# A nanobody against a ribosomal protein acetyltransferase: substitutions at the interface

The target is [Ribosomal protein bS18]-alanine N-acetyltransferase from Sinimarinibacterium sp. NLF-5-8, an enzyme that acetylates the N-terminal alanine of a ribosomal protein. The binder is a 113-residue nanobody. All structures and outcomes here are computed, not measured: the effect of each substitution is inferred from how a structure prediction model rates the interface.

Target sequence: MSEMQLEQVMAIESRASAFGWSIGNFQDCLRAQYGAWVVCAGARVVGYAVLRLAADEAELLNIGVDAAYRRRGIARLLMRHLLAIACAARTRQVLLEVRASNAPAQALYARFGFVQIGRRRDYYRAHDGREDALVLALTLKDH

Starting design: EVQLVESGGGVVQPGGSLRLSCVASRILSDEDFFAWYRQTPGNQRDWLATIAPGDLTMYADSVKGRFTVSRDNAKNTVYLQMNSLRPEDTALYYCRDLDSGYWGQGTLVTVSS

In silico complex, binder last:
């Protein structure tokens, strides 16, 4: 992910959620040298993810897919890539937060073996106030 | 069991181009995932590019805009087009079948004047 791609990334992010990340959030991650990737169909950005590595843990900070490109394996591609990066960095687990209402994302994470380990009350903004975050973890096996 | 054979490596001047090929011993489909890596002596293999179902692609920032991954399923082949080559691109280049986890034997690329 580069600065030049942030316009296309923001087009996807803003369409997916009224309360999504700002361009400043993505810029902060790039400046901090977090893992940040895009999936392209030709020259078009169709998906993205941001991963923070810290000591023996990895955190999936954001993942997004263009609505027009859903069900084409983009989220699966990003997840496989992120997990390979986390394994290569010898982290023990991958953590993420997800909206309690986001059943499609929860189903994706469950397919990869993520399990709920916690809940953060009123973590996310929502149209009618706030919404809980589920805290999910995947334990990475050493081989 | 999958065998992968890389070819197309060689010696090239800075600013030059090479096209690497990776021929798989199995039939490829639009459901398959392949990646290119490179390795210098004493270092881990660095991820460069991935090609996924529907010819979706991902690139490492170090090669974005210079390298292009593609495939021809009819030929059971994955390609890496390398343009604007630099001396720091000198490495052993591997393809990997991400579904099976198998690696090729590698093809050497040397960029020197």
């Amino acid at each position: 992910m580069s600065e030049m791609q942030l316009e296309q990334v923001m087009a996807i992010e803003s369409r997916a959620s009224a309360f999504g990340w700002s361009i400043g959030n993505f810029q902060d991650c790039l400046r901090a040298q977090y893992g940040a990737w895009v999936v392209c169909a030709g020259a078009r950005v169709v998906g993205y993810a941001v991963l923070r590595l810290a000591a023996d843990e990895a955190e999936l900070l954001n993942i997004g897919v263009d609505a027009a490109y859903r069900r084409r394996g983009i989220a699966r591609l990003l997840m496989r890539h992120l997990l390979a990066i986390a394994c290569a960095a010898r982290t023990r687990q991958v953590l993420l937060e997800v909206r309690a209402s986001n059943a499609p994302a929860q189903a994706l994470y469950a397919r990869f073996g993520f399990v709920q380990i916690g809940r953060r009350r009123d973590y996310y903004r929502a149209h009618d106030g706030r919404e809980d975050a589920l805290v999910l973890a995947l334990t990475l096996k050493d081989h | 069991e999958v065998q992968l054979v890389e070819s197309g490596g060689g010696v090239v001047q800075p600013g030059g181009s090479l096209r690497l090929s990776c021929v798989a011993s199995r039939i490829l489909s639009d459901e398959d995932f392949f990646a290119w890596y490179r390795q210098t002596p004493g270092n881990q293999r660095d991820w460069l590019a991935t090609i996924a179902p529907g010819d979706l692609t991902m690139y490492a920032d170090s090669v974005k805009g210079r390298f292009t991954v593609s495939r021809d399923n009819a030929k059971n082949t994955v390609y890496l087009q390398m343009n604007s080559l630099r001396p720091e691109d000198t490495a052993l280049y591997y393809c990997r079948d991400l579904d099976s986890g198998y690696w090729g034997q590698g093809t050497l690329v040397t960029v020197s004047s």

Residues are numbered sequentially along each chain shown, not by an antibody scheme.

In the starting model, CDR2 lies along a target strand. Thr57 pairs backbone to backbone with the target's Cys40, Leu56 rests on Val39, Ala41 and Ile74, and Met58 sits among Trp37, Val39, Leu77, Leu78 and His81. Ala52 also touches Leu77. From CDR1, Phe33 covers Arg76, Leu77 and Arg80. In CDR3, Asp99 forms a salt bridge with Arg80, and the backbone of Leu98 hydrogen-bonds to the same arginine. Framework residues add to the edges: Trp47 lies on Trp37 and His81, Asp61 bonds to the backbone of Met1, and Lys64 bonds to Gln5.

This design is the first current lead. Each mutant is built on the current lead and replaces it only if predicted to bind better.

## 1. Positions 53, 57 and 58

This mutant carries glutamate in place of Pro53, methionine in place of Thr57 and isoleucine in place of Met58. Pro53 only grazes the target's Arg72, Thr57 holds the backbone pairing with Cys40, and Met58 fills the greasy patch around Leu77.

Introduced into this binder, the three substitutions are predicted to be a large setback for binding, and the starting design remains the lead. The model no longer settles on a way to dock the binder, so there are no new contacts to read. Branched isoleucine may fill Met58's site less well, but the trial can't separate the three changes.

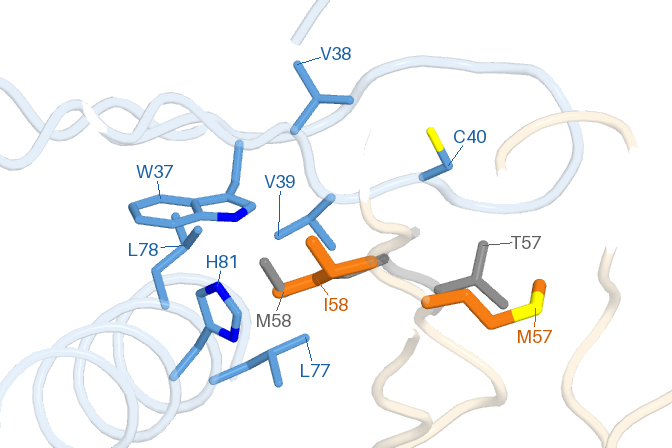
Close-up of isoleucine in place of Met58 and methionine in place of Thr57, with the old side chains in gray, the new ones in orange and target residues including Trp37, Cys40, Leu77 and His81 in blue. These views use one predicted model apiece and draw its polar contacts as dashes; the description keeps to bonds found in a majority of the models.

## 2. Positions 57, 58 and 98

Here valine stands in place of Thr57, tryptophan in place of Met58 and tryptophan in place of Leu98. The first two residues have the contacts described above; Leu98 offers its backbone to the target's Arg80.

Versus the current lead, this triple mutant is probably the much weaker binder, so it is not carried forward. Again the predicted docking is too uncertain to give contacts. Two bulky tryptophans may simply be too large for their sites, though neither is tested alone.

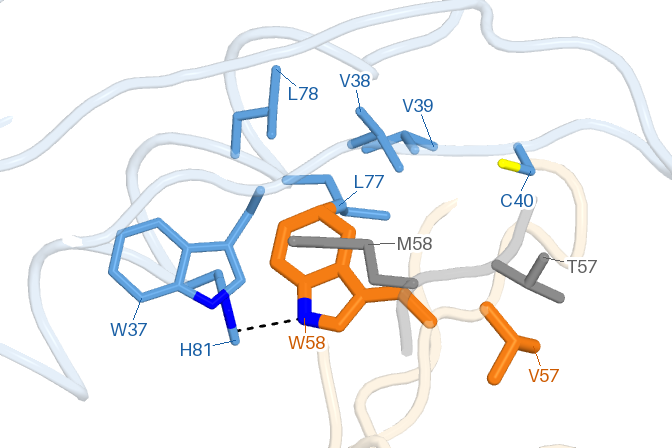
Close-up of tryptophan in place of Met58 and valine in place of Thr57, near the target's Trp37, Val39, Cys40 and Leu78.

## 3. Position 56

A single substitution: phenylalanine in place of Leu56. The leucine, in CDR2, rests on the target's Val39, Ala41 and Ile74.

Entry note: the mutant is predicted to bind the target more tightly than the current lead, and it becomes the new lead. Phe56 keeps all three of the leucine's contacts and adds Val46, Tyr69 and Arg72. The likely reason is size: the larger aromatic side chain covers more of this mostly hydrophobic surface. As the only change, it can take the credit.

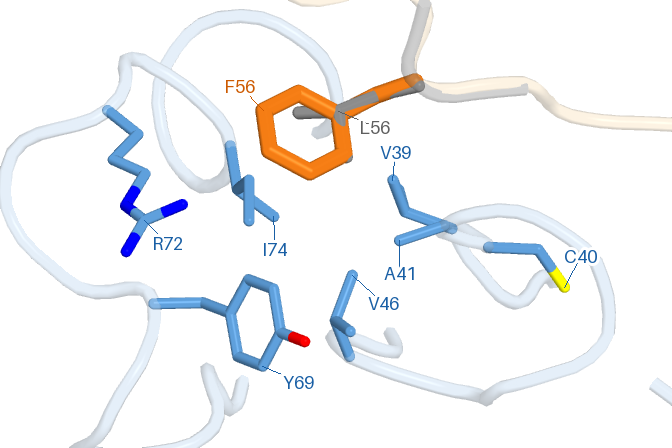
Close-up of phenylalanine in place of Leu56, with the target's Val39, Ala41, Val46, Tyr69, Arg72 and Ile74.

## 4. Positions 33 and 52

Valine goes in place of Phe33 and asparagine in place of Ala52. In the current lead, Phe33 covers the target's Leu77 and Arg80, while Ala52 touches only Leu77.

Introduced into this binder, the pair is predicted to be an improvement for binding, and both substitutions are carried forward. Val33 keeps both of the phenylalanine's contacts. The side chain of Asn52 now hydrogen-bonds to the backbone of Arg72 and Gly73 while still touching Leu77. Nearby, the backbone of Glu31 gains a bond to Arg76 and Thr50 meets Leu77, but Asp61 loses its bond to Met1. Asparagine's polar side chain probably helps, since alanine's cannot hydrogen-bond, but the two changes are not separated.

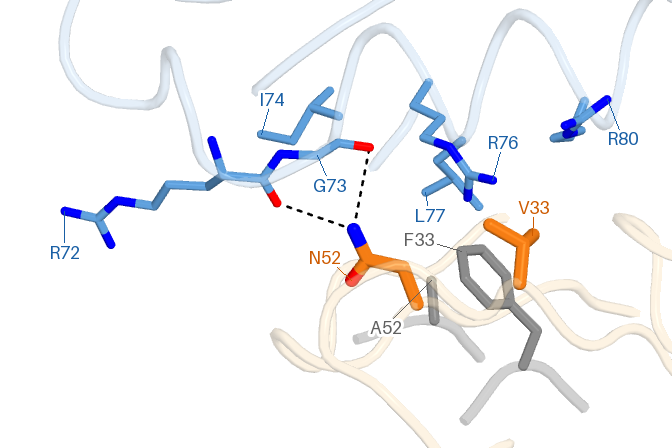
Close-up of valine in place of Phe33 and asparagine in place of Ala52, with the target's Arg72, Gly73, Leu77 and Arg80.

## 5. Positions 56 and 100

This mutant has leucine in place of Phe56 and threonine in place of Ser100. Phe56 lies against the target's Ala41, Val46, Tyr69, Arg72 and Ile74; Ser100, in CDR3, makes no lasting contact.

Versus the current lead, the double mutant is probably the far weaker binder, and the lead stands. Leu56 falls back to Val39, Ala41 and Ile74, and Thr100 touches nothing, as before. Thr50 also leaves Leu77, and Asn52 loses its bond to Arg72. The smaller side chain at 56 is the likelier culprit, though the size of the drop is more than these contacts explain.

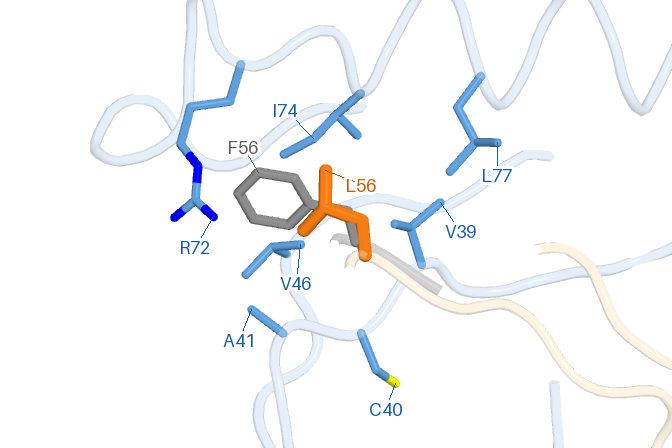
Close-up of leucine in place of Phe56, near the target's Val39, Ala41, Val46, Arg72 and Ile74.

## 6. Positions 50 and 56

Proline goes in place of Thr50 and tyrosine in place of Phe56. Thr50 rests on the target's Leu77, and Phe56 spans the patch from Ala41 to Ile74.

The double mutant is predicted to bind the target far less tightly than the current lead, which is kept. No dependable docking emerges, so the contacts give no explanation. Proline's rigid ring may disturb CDR2, and tyrosine brings a polar hydroxyl to a largely greasy site; either could matter.

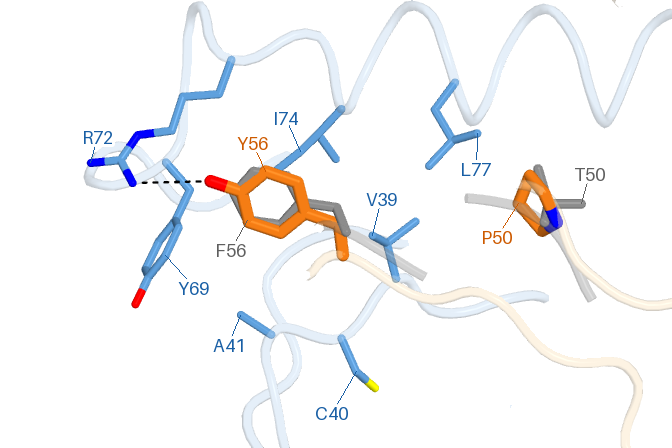
Close-up of tyrosine in place of Phe56 and proline in place of Thr50, with the target's Ala41, Tyr69, Arg72, Ile74 and Leu77.

## 7. Positions 33, 57 and 58

The substitutions are aspartate in place of Val33, glutamine in place of Thr57 and leucine in place of Met58. Val33 touches the target's Leu77 and Arg80, Thr57 pairs with Cys40, and Met58 reaches five residues from Trp37 to His81.

Introduced into this binder, the trio is predicted to be a setback for binding, and the lead is unchanged. Asp33 does form salt bridges with Arg76 and Arg80, and Gln57 keeps the backbone pairing. Leu58, however, holds only Trp37 and His81, and Glu31 loses its backbone bond to Arg76. The new charge pairs apparently don't repay the lost hydrophobic contact.

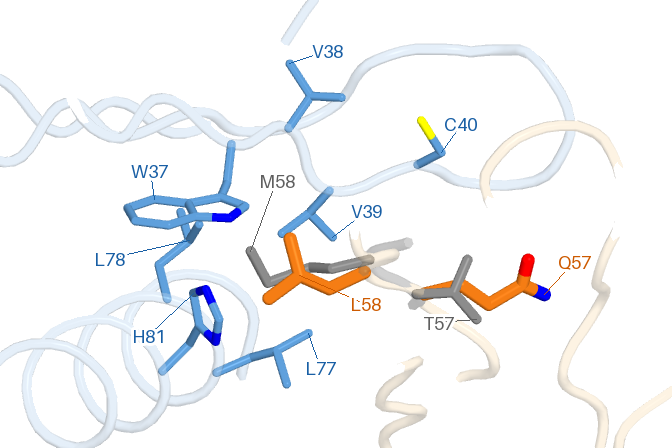
Close-up of leucine in place of Met58 and glutamine in place of Thr57, with the target's Trp37, Val39, Cys40, Leu77, Leu78 and His81.

## 8. Positions 31 and 56

Aspartate replaces Glu31, and leucine again stands in place of Phe56. The backbone of Glu31 bonds to the target's Arg76; Phe56 covers its usual patch.

Versus the current lead, this variant is probably the much weaker binder, and it is set aside. Asp31 gains a salt bridge with Arg76 and a backbone bond to Arg80. Leu56 loses Val46, Tyr69 and Arg72, while Asp99 gives up its salt bridge with Arg76 and Leu98 leaves Arg80. The gain at 31 seems not to offset the smaller side chain at 56 and the losses in CDR3.

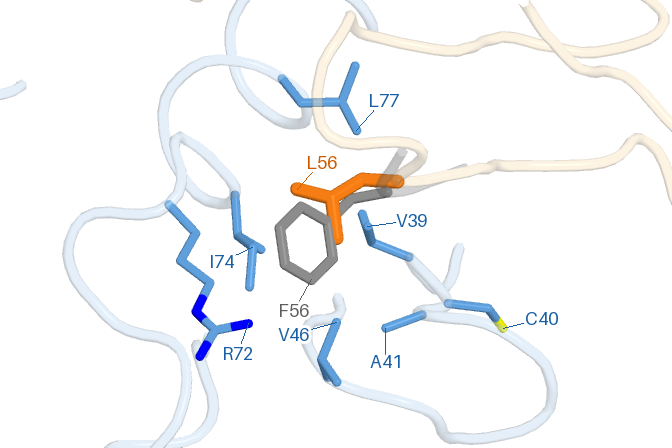
Close-up of leucine in place of Phe56, with the target's Val39, Ala41, Val46, Arg72 and Ile74.

## 9. Positions 50 and 57

Lysine goes in place of Thr50 and valine in place of Thr57. Thr50 rests on the target's Leu77, and Thr57 pairs with Cys40.

Entry note: this double mutant is predicted to bind the target far less tightly than the current lead, which stays in place. Val57 keeps the backbone pairing and also touches Cys40. Lys50 trades Leu77 for a hydrogen bond to His81. Elsewhere, Val33 loses both its contacts and Glu31 its bond to Arg76. A charged lysine probably suits the surface around Leu77 poorly, but the valine's share is unknown.

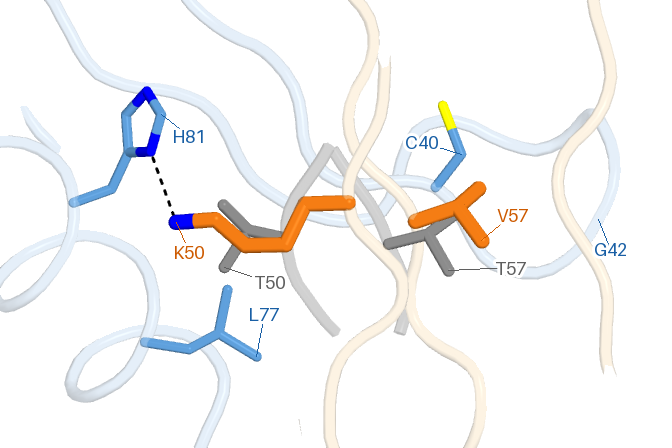
Close-up of valine in place of Thr57 and lysine in place of Thr50, near the target's Cys40, Gly42, Leu77 and His81.

## 10. Positions 32, 50 and 56

This mutant combines asparagine in place of Asp32, arginine in place of Thr50 and valine in place of Phe56. Asp32 has no lasting contact with the target, Thr50 rests on Leu77, and Phe56 covers the Ala41 to Ile74 patch.

Introduced into this binder, the three substitutions are predicted to be a large setback for binding, and none is kept. The docking is unresolved. One plausible reason is charge: Arg50 adds a positive group to a target surface already rich in arginine. Valine is also much smaller than phenylalanine.

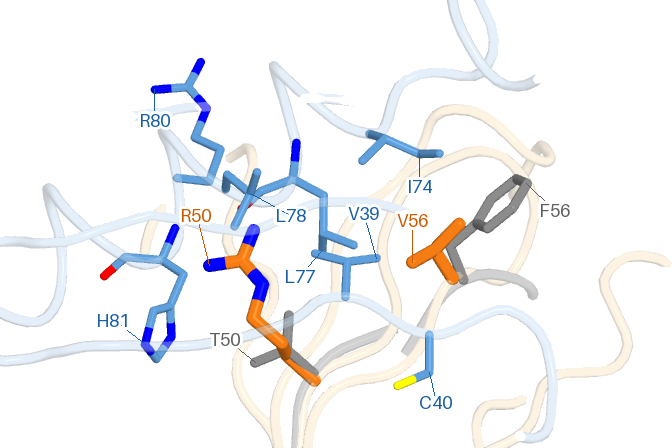
Close-up of valine in place of Phe56 and arginine in place of Thr50, the variant laid onto the earlier design's pose, with the target's Val39, Ile74, Leu77, Arg80 and His81.

## 11. Positions 31, 52 and 57

Phenylalanine replaces Glu31, leucine replaces Asn52 and proline replaces Thr57. In the lead, the backbone of Glu31 bonds to the target's Arg76, the side chain of Asn52 bonds to the backbone of Arg72 and Gly73, and Thr57 pairs with Cys40.

Versus the current lead, the triple mutant is probably the far weaker binder, so the lead holds. No reliable contacts can be read. Leucine can't form asparagine's side-chain hydrogen bonds, and proline lacks the backbone hydrogen that other residues carry, so several anchors may be weakened at once.

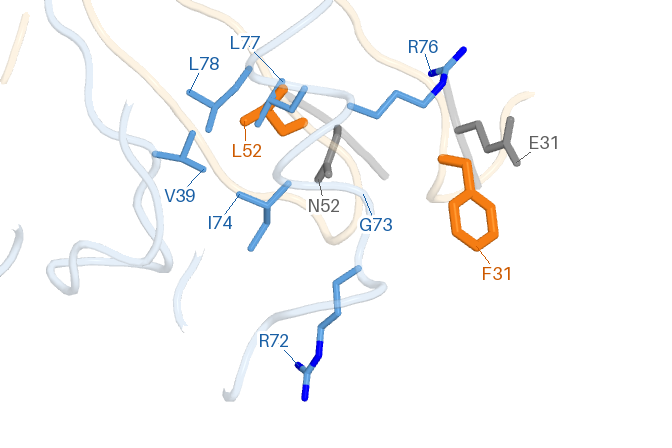
Close-up of leucine in place of Asn52 and phenylalanine in place of Glu31, the variant laid onto the earlier design's pose, with the target's Arg72, Gly73, Arg76 and Leu77.

## 12. Positions 56 and 58

Serine goes in place of Phe56 and tyrosine in place of Met58. Together these two CDR2 residues supply much of the binder's hydrophobic contact, from the target's Val46 and Tyr69 to Leu78 and His81.

The mutant is predicted to bind the target much less tightly than the current lead and is not carried forward. The model finds no trustworthy placement. Serine is small and polar, so it probably leaves the patch under Phe56 largely uncovered; the tyrosine's part can't be judged.

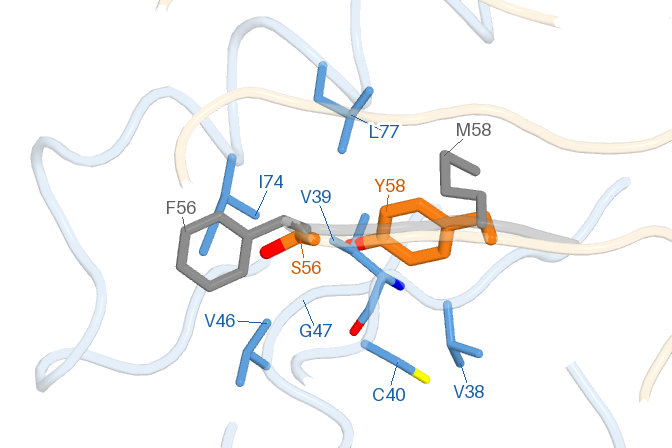
Close-up of tyrosine in place of Met58 and serine in place of Phe56, the variant laid onto the earlier design's pose, with the target's Val39, Cys40, Val46, Ile74 and Leu77.

## 13. Positions 34, 54 and 55

The substitutions are leucine in place of Phe34, alanine in place of Gly54 and glycine in place of Asp55. Phe34 and Gly54 have no lasting contact with the target, and Asp55 merely brushes Cys40.

Introduced into this binder, the set is predicted to be an improvement for binding, and all three changes enter the new lead. Leu34 and Gly55 touch nothing, and Ala54 makes only slight contact with Arg72. Glu31 gains a salt bridge with Arg76, while Val33 lets go of Arg80. The direct contacts don't explain the gain, and no single substitution can claim it.

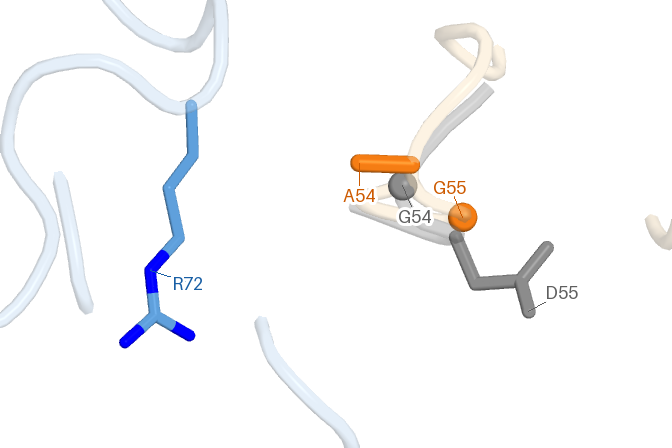
Close-up of alanine in place of Gly54 and glycine in place of Asp55, with the target's Arg72.

## 14. Positions 98 and 99

Alanine goes in place of Leu98 and serine in place of Asp99. Leu98 lies against the target's Arg80, and Asp99 forms salt bridges with Arg76 and Arg80.

Versus the current lead, the double mutant is probably the weaker binder, and the lead is retained. Ala98 loses its contact and Ser99 just brushes Arg80. Glu31 picks up a salt bridge with Arg80 but drops its backbone bond to Arg76. Serine has no charge to pair with the arginines, which probably accounts for part of the loss.

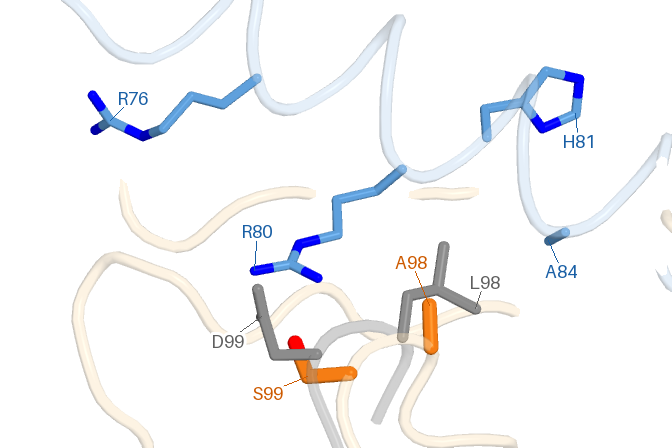
Close-up of alanine in place of Leu98 and serine in place of Asp99, near the target's Arg76, Arg80, His81 and Ala84.

## 15. Position 98

One substitution: asparagine in place of Leu98, the CDR3 residue resting on the target's Arg80.

Entry note: this mutant is predicted to bind the target less tightly than the current lead, which remains. Asn98 makes only glancing contact with Arg80, His81 and Ala84. With nothing else changed, the loss belongs to this position, and the likely reason is that a polar side chain gives up leucine's hydrophobic contact.

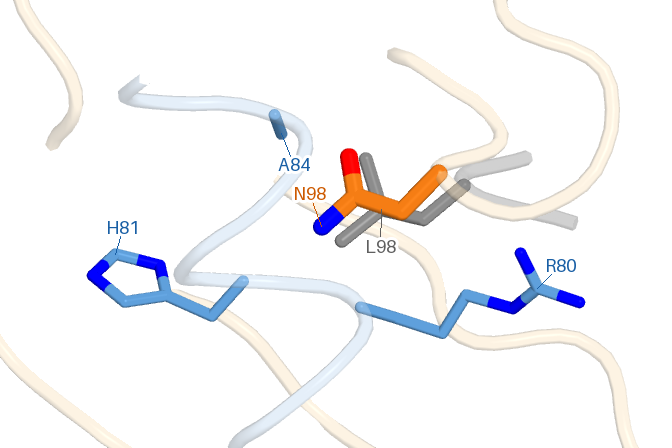
Close-up of asparagine in place of Leu98, with the target's Arg80, His81 and Ala84.

## 16. Positions 50, 56 and 57

Leucine goes in place of Thr50, methionine in place of Phe56 and aspartate in place of Thr57. These residues hold the target's Leu77, the Ala41 to Ile74 patch and the backbone of Cys40, respectively.

Introduced into this binder, the trio is predicted to be a neutral change for binding, so the lead is not replaced. Leu50 adds His81 to Leu77, and Asp57 keeps the backbone pairing. Met56 retains Ala41, Arg72 and Ile74 but loses Val46 and Tyr69, and Met58 slips off Val39 and Leu77. Gains and losses may roughly cancel, with flexible, hydrophobic methionine a partial stand-in for phenylalanine.

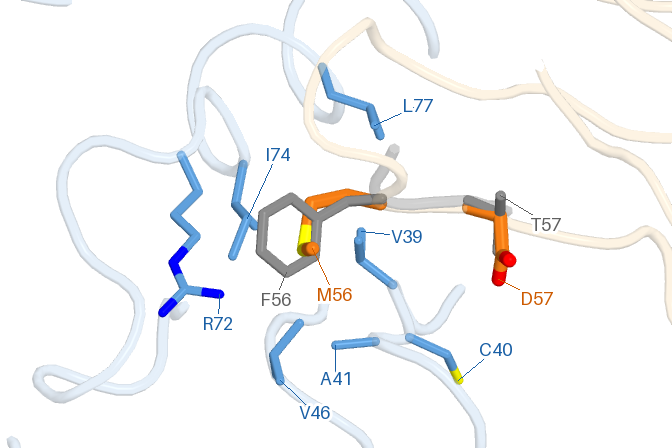
Close-up of methionine in place of Phe56 and aspartate in place of Thr57, with the target's Val39, Cys40, Ala41, Val46, Arg72 and Ile74.

## 17. Positions 31 and 57

Tyrosine replaces Glu31 and tryptophan replaces Thr57. Glu31 touches the target's Arg76 through a backbone bond, side-chain contact and a salt bridge; Thr57 pairs with Cys40.

Versus the current lead, this double mutant is probably the weaker binder, and the lead stays. Tyr31 keeps the backbone bond and the contact but not the salt bridge. Trp57 keeps its pairing and spreads over Cys40, Ala41 and Gly42, and Val33 regains Arg80. The added contact doesn't bring a predicted gain; loss of the negative charge at 31 is one likely reason.

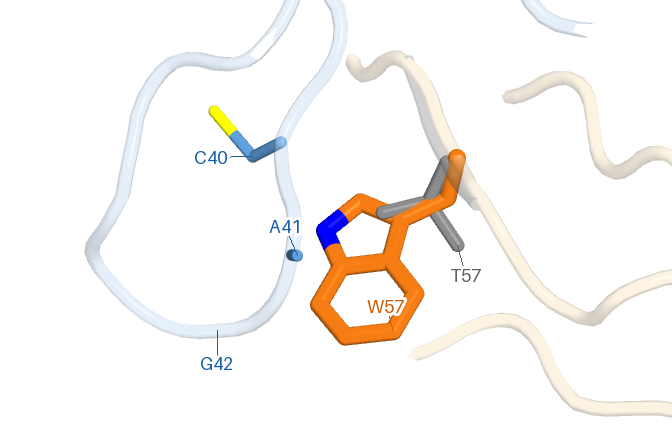
Close-up of tryptophan in place of Thr57, with the target's Cys40, Ala41 and Gly42.

## The overall best

The best design is the lead from trial 13. It carries Val33, Leu34, Asn52, Ala54, Phe56 and Gly55, and is predicted to bind far better than the starting design. Whether it binds in reality is unknown.

Final design: EVQLVESGGGVVQPGGSLRLSCVASRILSDEDVLAWYRQTPGNQRDWLATINPAGFTMYADSVKGRFTVSRDNAKNTVYLQMNSLRPEDTALYYCRDLDSGYWGQGTLVTVSS

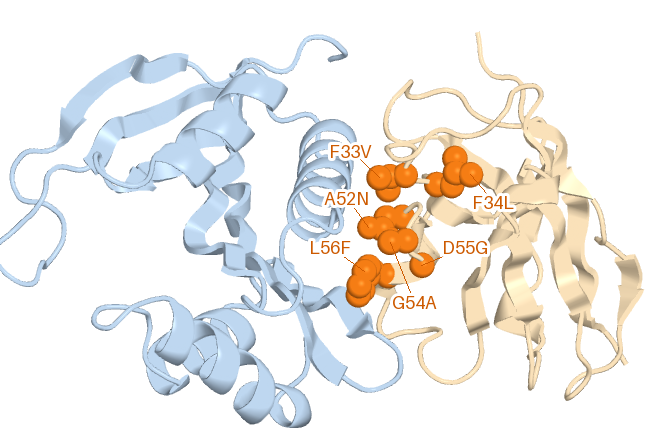
The whole final complex, with the target in pale blue, the binder in pale orange and the side chains that differ from the start as orange spheres.

## What this target wants from a binder

The predictions favor a hydrophobic CDR2 core. Position 56 wants a large, greasy side chain: phenylalanine beats leucine in a clean comparison, and methionine holds level in company. Valine, serine and tyrosine appear only in losing combinations. Position 58 seems to want methionine, since isoleucine, leucine, tryptophan and tyrosine all sit in weaker mutants, though never alone. Position 98 favors leucine; asparagine loses there by itself.

Polar groups pay where they have a partner. Asparagine at 52 reaches the target's backbone at Arg72 and Gly73, and arrives with a predicted gain shared with Val33. Acids at 31 and 99 suit Arg76 and Arg80, but an extra acid at 33 comes with a loss. At 57, the backbone pairing with Cys40 survives several side chains, so keeping that strand contact probably matters more than the side chain itself.

The predictions advise against lysine, arginine or proline at 50, where threonine or leucine can rest on Leu77, and against trading hydrophobic cover at 56 or 58 for new charges or hydrogen bonds elsewhere. Most of these warnings come from combined substitutions, so they are leads for single-change tests, not settled rules.